Client: What surface does this minibinder cover? The target is an HD-GYP domain-containing protein from Bacillota.

Target sequence: MFADLERHLNNTAAYAEIIGEKLDFSHSSLYNLVLSARLHDIGKSILKESILLKPGSLTEEEWAEIKKHPEIGCRIVQAMPGLSPIAEYILYHHERWDGKGYPRGLKGEKIPLISRIISIADSFDAMTSNRIYRKAMSREEAIAEIKRNAGTQFDPALVEICQEILINKILI

Starting binder, 65 residues: MSPEDRREFNALFMRFARLYYLKIKYEGKDDKKHAYYLKKSDETLRKMEAILKKNNLNHAPAFLQ

Predicted starting complex, target first:
Amino acid sequence: MFADLERHLNNTAAYAEIIGEKLDFSHSSLYNLVLSARLHDIGKSILKESILLKPGSLTEEEWAEIKKHPEIGCRIVQAMPGLSPIAEYILYHHERWDGKGYPRGLKGEKIPLISRIISIADSFDAMTSNRIYRKAMSREEAIAEIKRNAGTQFDPALVEICQEILINKILI
Amino acid sequence: MSPEDRREFNALFMRFARLYYLKIKYEGKDDKKHAYYLKKSDETLRKMEAILKKNNLNHAPAFLQ
Repeated sequence: MFADLERHLNNTAAYAEIIGEKLDFSHSSLYNLVLSARLHDIGKSILKESILLKPGSLTEEEWAEIKKHPEIGCRIVQAMPGLSPIAEYILYHHERWDGKGYPRGLKGEKIPLISRIISIADSFDAMTSNRIYRKAMSREEAIAEIKRNAGTQFDPALVEICQEILINKILI
Repeated sequence: MSPEDRREFNALFMRFARLYYLKIKYEGKDDKKHAYYLKKSDETLRKMEAILKKNNLNHAPAFLQ
């Protein structure tokens, strides 16, 4: 696995764990949360290896395949011994609080709590990490963006909890 | 689990994920490729299950991360 992807998954899991601890998750729930965060892009990281070896630009078909990674990851994880309990959390980690996400358009609390936590943690890491074509935001800038999207992309109650943790207490 | 078993299991896990993805990719599009990748993913899964059974485990350990 490429070093940048490994770092992203480790960071996302670390942020998710801090959020889960603040919410007083049991040991078993925290284990499932952290494992789900580490595996949330399994269907995408395999595609990235295939795509990175390809000379030239990505086709429309390749882009469409990338957008299916929650479903692919869900099916991969379901096929593995003992991982079926986390498959739905991976499936729904791109659902939006407002119901405009994918793959099923789940709205609000119909989205599993673990998926809602991963969505915030994933976005926070993405905004605070340097990318090929984008400089990292400060943590304060990233939190402001997450707050702007509370009630649309993100669970507003979780955003309220995360702002204190991600600014004041989280040191990686 | 021994370091050797851990390394082998992690390698098989990544091989399985790639083979199963390819099985999904060709499902309904190329029956011969679908059958090939299904068969290879099943073979890989059985090797993973053997390592888990050898180590009295029912599921992939968190160290796969």

Consultant: A mostly helical, largely hydrophobic patch, including target L35, L39, I42, I76 and a loop carrying M80 and P81, alongside charged E49 and R75. All structures and outcomes here are computed predictions, not assay measurements.

Client: All mutations are in the binder. What do F13L and Y20V do in helix 1?

Consultant: The starting design, our current lead, has no reliable pose, so its residues have no assignable contacts. Replacing both rings with smaller aliphatic groups is predicted to destabilize the complex, and the pose stays uncertain.

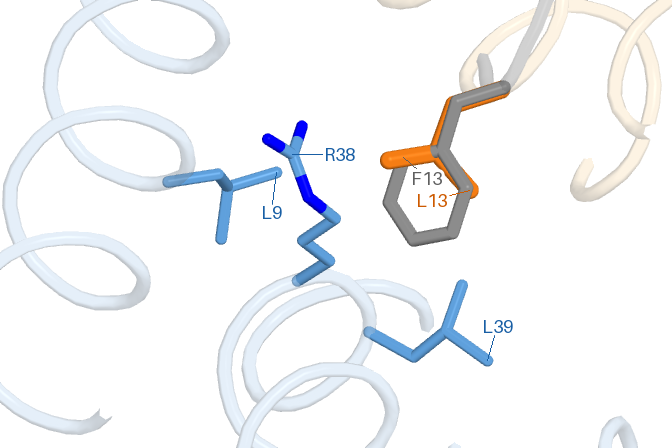
F13L near target L9, R38 and L39, with the old side chain gray, the new one orange and target residues blue. The close-ups each come from a single predicted structure, whose polar contacts are dashed; the text goes by what most predictions agree on, which may be fewer bonds.

Client: And N10D with F13H, in the same helix?

Consultant: This mutant is inferior by the score. It adds a negative charge and a more polar ring, but has no dependable contacts to explain the result.

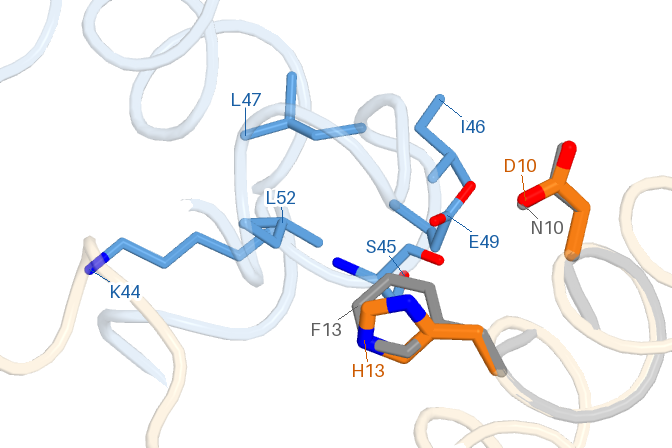
F13H and N10D with target residues including I46, L47 and E49.

Client: What about A17D in helix 1 and E27Y in a loop?

Consultant: The pair is predicted to destabilize the complex, again without a settled pose. Aspartate suits helices less than alanine does, which may contribute.

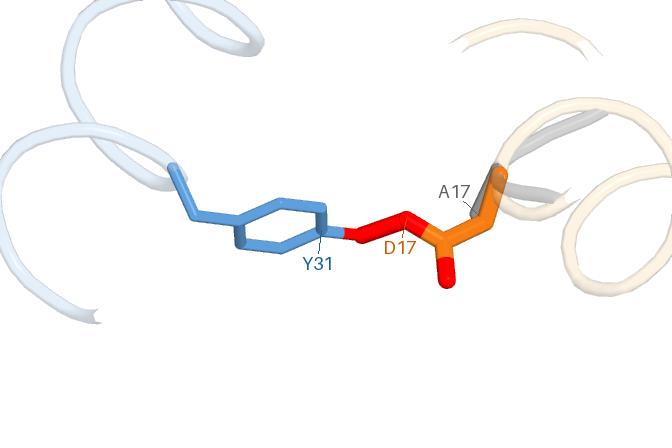
A17D with target Y31.

Client: Y20L, together with M48R in helix 2?

Consultant: By the score, that is inferior. A ring is lost and a hydrophobic side chain becomes charged, but their placement is unresolved.

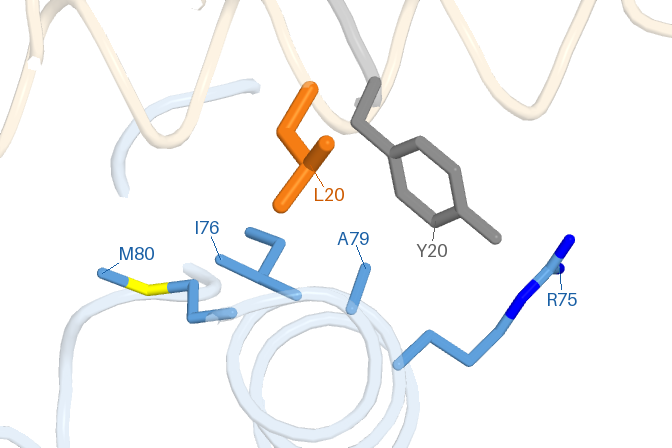
Y20L with target R75, I76, A79 and M80.

Client: How does A17I fare with H59Q in helix 3?

Consultant: It is predicted to destabilize the complex. Position 17 gains branched bulk and 59 stays polar, with no trustworthy pose to show which matters.

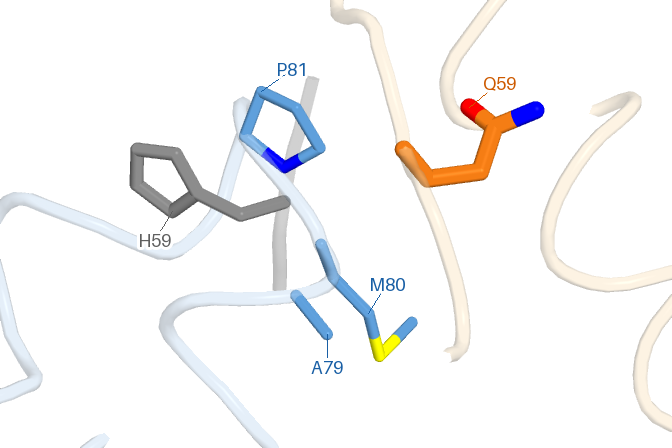
H59Q with target A79, M80 and P81.

Client: F13Y, plus A60I in helix 3?

Consultant: Enlarging both side chains is inferior by the score. The docking remains too uncertain to blame crowding.

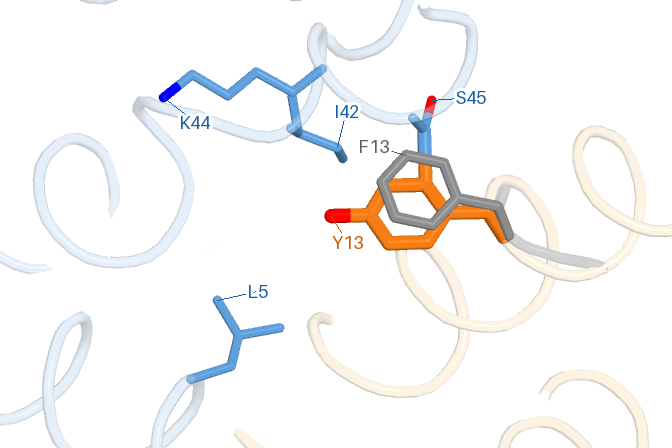
F13Y with target L5, I42, K44 and S45.

Client: What of F16L in helix 1 and Q65L at the C-terminus?

Consultant: Together these leucines are predicted to destabilize the complex. No reliable contacts emerge to say why.

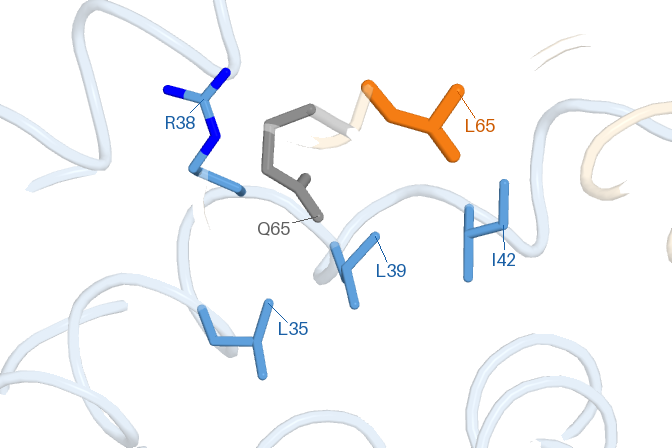
Q65L with target L35, R38, L39 and I42.

Client: And F13M with A60E?

Consultant: Inferior by the score, and still not firmly placed. Every replacement of F13 so far loses, perhaps reflecting a preference for phenylalanine, though each has a companion mutation.

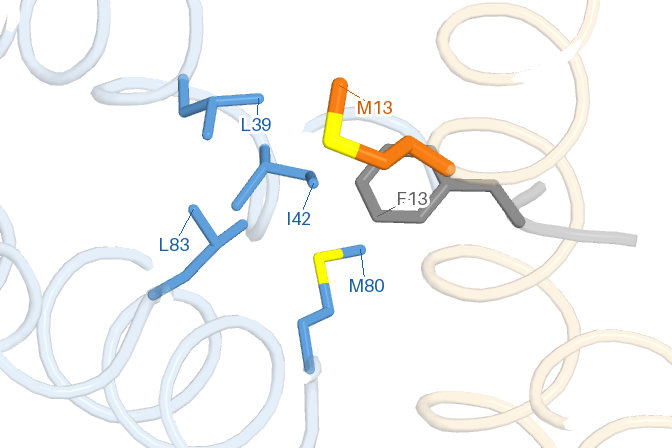
F13M with target L39, I42, M80 and L83.

Client: Y21F in helix 1, with E49P in the binder's helix 2?

Consultant: This mutant is predicted to destabilize the complex. Its pose is unclear, but proline lacks a backbone hydrogen-bond donor and could disrupt the helix.

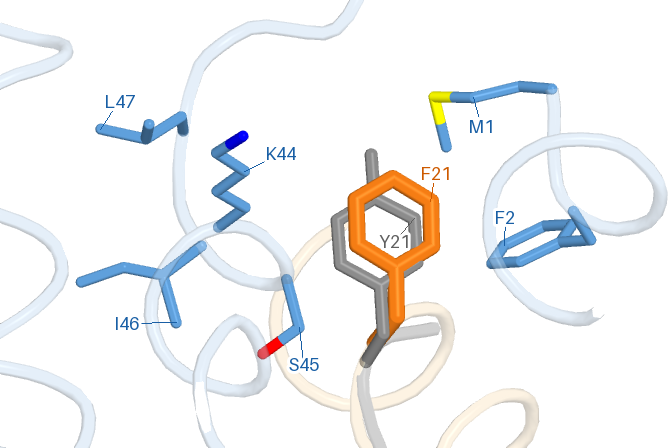
Y21F with target residues including F2, I46 and L47.

Client: Suppose F16L comes with the loop mutation N58H?

Consultant: The result is inferior by the score, with no interpretable interface. The starting design remains the current lead.

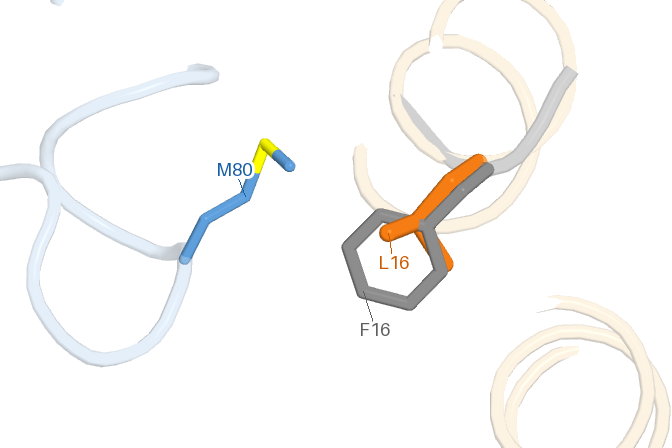
F16L with target M80.

Client: What about R46K in helix 2 and H59L in helix 3?

Consultant: Neither old residue has assignable contacts. The pair is predicted to stabilize the complex greatly and becomes the current lead. A defined pose appears, with binder L59 against target M80, P81 and L83, while K46 makes no lasting contact. Leucine probably suits this nonpolar loop better than histidine, although the mutations are not separated.

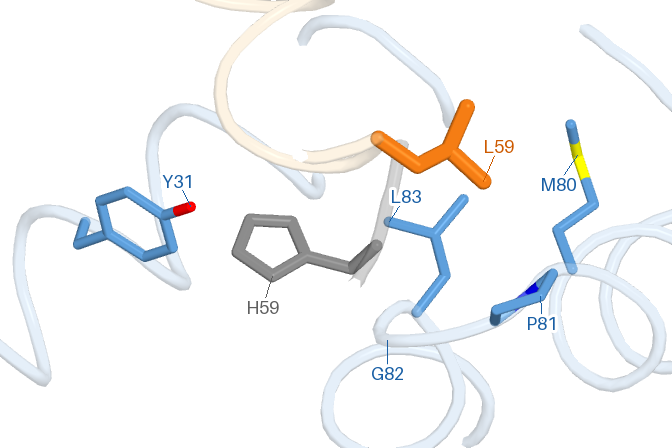
H59L with target Y31, M80, P81, G82 and L83.

Client: Building on that, L38K in helix 2 with N58T?

Consultant: Neither old residue touches the target consistently, yet the mutant is far inferior by the score. The replacements make no stable contacts either. Elsewhere, binder E27 loses its salt bridge to target R75, and binder K23 no longer sits near that like charge. An indirect shift is possible, but local contacts offer no explanation.

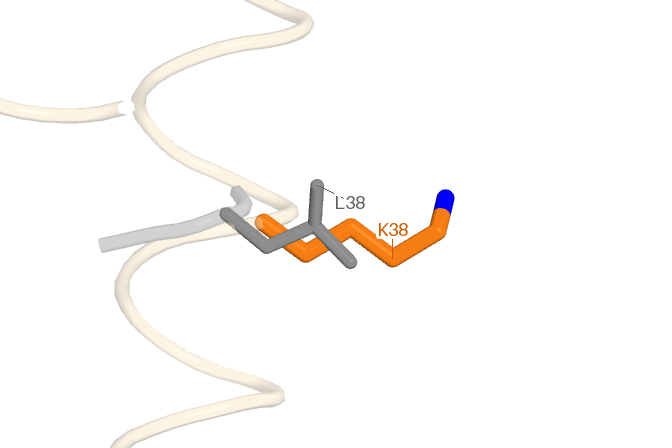
L38K, with no target residue close enough to draw.

Client: And E43Q in helix 2 with L59H?

Consultant: Binder E43 has no regular partner, while L59 rests on target M80, P81 and L83. The change is predicted to destabilize the complex severely. The defined pose disappears even though K46 remains, supporting L59 as the likelier source of the earlier gain, though E43Q may contribute here.

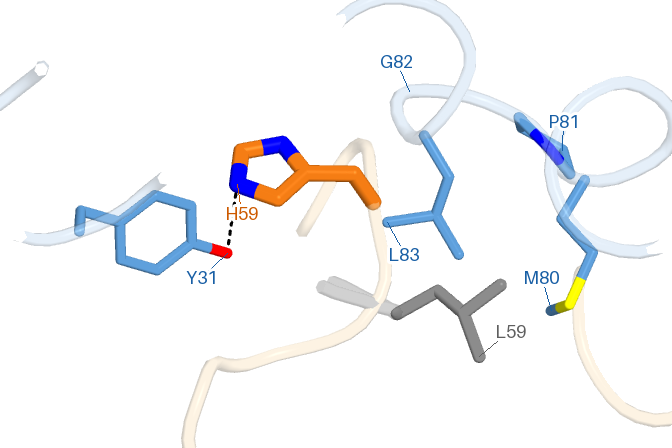
L59H with target Y31, M80, P81, G82 and L83.

Client: How about F16L with L64F in helix 3?

Consultant: Binder F16 meets target M80, and L64 lies against target Y31, V34 and L35. By the score this mutant is far inferior, and its placement becomes unreliable. Leucine may underfill position 16, consistent with both earlier F16L mutants, or phenylalanine may crowd position 64.

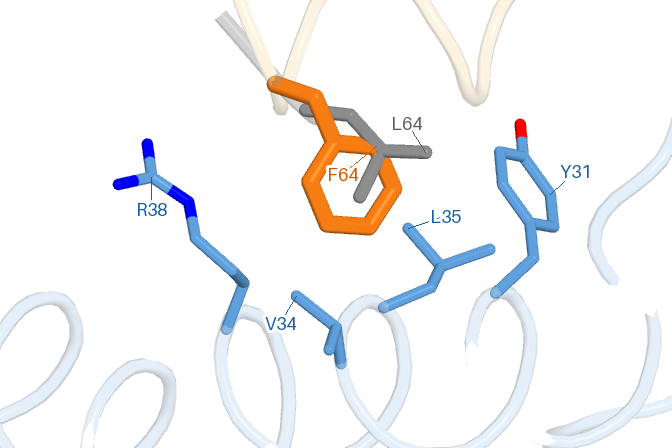
L64F with target Y31, V34, L35 and R38.

Client: What do the neighbours F16Y and A17G do?

Consultant: F16 covers target M80, and A17 nestles among target I42, I46 and I76. They are predicted to destabilize the complex strongly when mutated this way, and no dependable pose remains. Glycine removes a packing methyl and may loosen the helix, while tyrosine's hydroxyl may fit poorly in nonpolar surroundings.

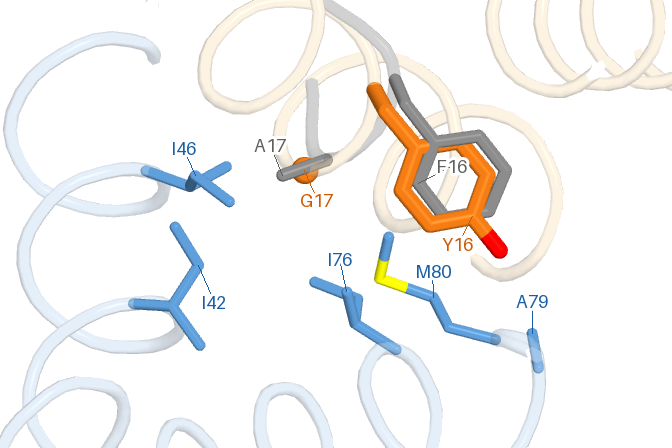
A17G and F16Y with target I42, I46, I76, A79 and M80.

Client: F13H with Q65E?

Consultant: Binder F13 sits against target L39, I42 and M80, whereas Q65 only grazes target R38. The mutant is far inferior by the score and cannot be placed reliably. A polar ring on that hydrophobic patch is the likelier cause, in keeping with the other losses involving F13.

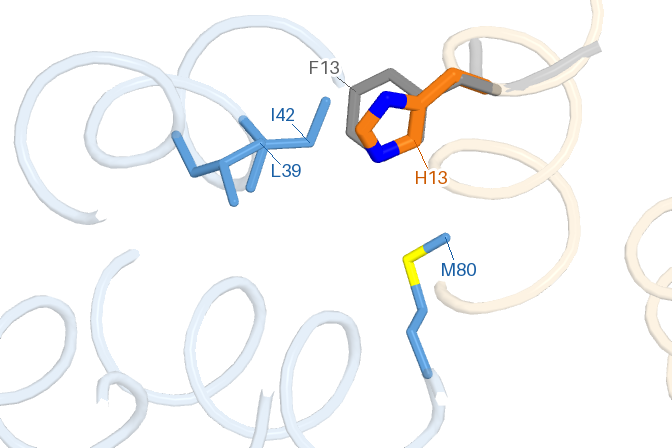
F13H with target L39, I42 and M80.

Client: And I24E in helix 1 with L59N?

Consultant: I24 leans on target R75, and L59 on target M80, P81 and L83. This combination is predicted to destabilize the complex greatly. E24 keeps the packing and forms a salt bridge with R75, but E27 loses its own, and K23 is no longer near R75. N59 touches target P81 and G82, giving up M80 and L83. Binder F16 gains target A79, P61 gains target Y31 and L35, and L64 loses target V34. Plausibly one salt bridge merely replaces another while the loop loses hydrophobic cover.

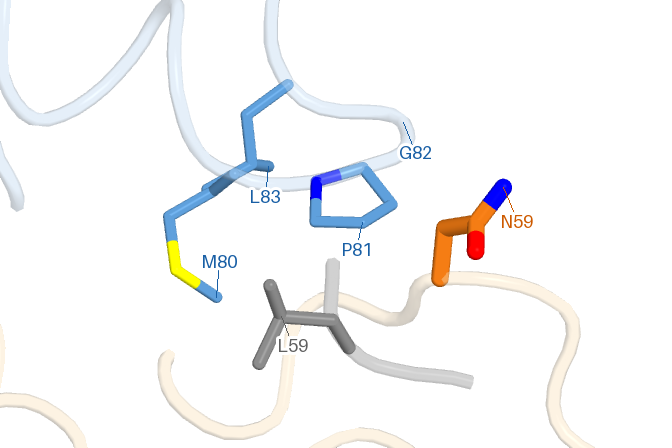
L59N with target M80, P81, G82 and L83.

Client: What about H34S in helix 2 and P61E in helix 3?

Consultant: Binder H34 has no persistent contact, and P61 just brushes target Y31. This mutant is far superior by the score and becomes the current lead. S34 still has no steady partner and E61 only skims Y31, but binder F63 gains contact with target M80. Replacing proline might let helix 3 settle differently, though the contacts explain little and neither mutation is isolated.

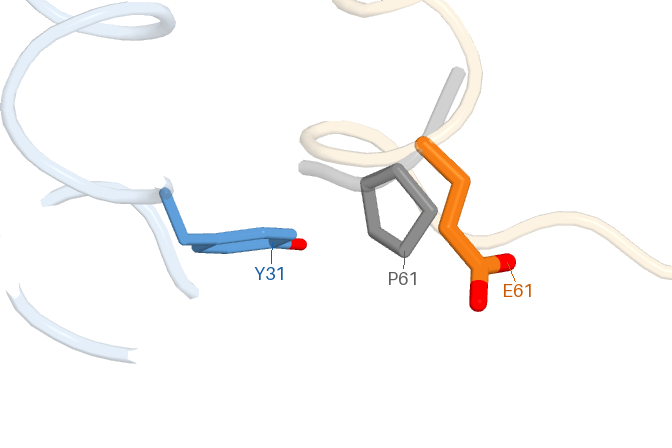
P61E with target Y31.

Client: Which design is best overall?

Consultant: That one, carrying H34S, R46K, H59L and P61E. It is far superior to the start by the score, with a confidently predicted interface.

Final sequence: MSPEDRREFNALFMRFARLYYLKIKYEGKDDKKSAYYLKKSDETLKKMEAILKKNNLNLAEAFLQ

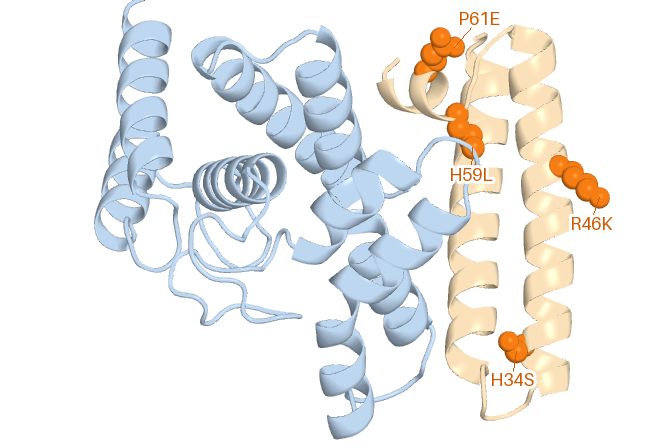
The final complex, with the target pale blue, the binder pale orange and side chains that differ from the start as orange spheres.

Client: So what does this target want from a binder?

Consultant: The predictions favor broad hydrophobic coverage. On binder helix 1, that means phenylalanines at 13, against target L39, I42 and M80, and at 16, against I76 and M80. Small A17 fits among target I42, I46 and I76, while Y20 covers target R75, I76 and A79, and Y21 covers I46, L47 and I72.

On helix 3, they favor leucine at 59 against target M80 and P81, with F63 on target L39, M80 and L83, and A60 and L64 on target Y31 and L35. Helix 2 adds L45 and M48 against the target loop. Salt bridges join binder R18 to target E49 and binder E27 to target R75.

They disfavor polar residues at 59, replacing F13, F16 or A17, and possibly extra bulk at 64 or proline at 61. Because the mutations all come in pairs, each single-position preference remains an inference.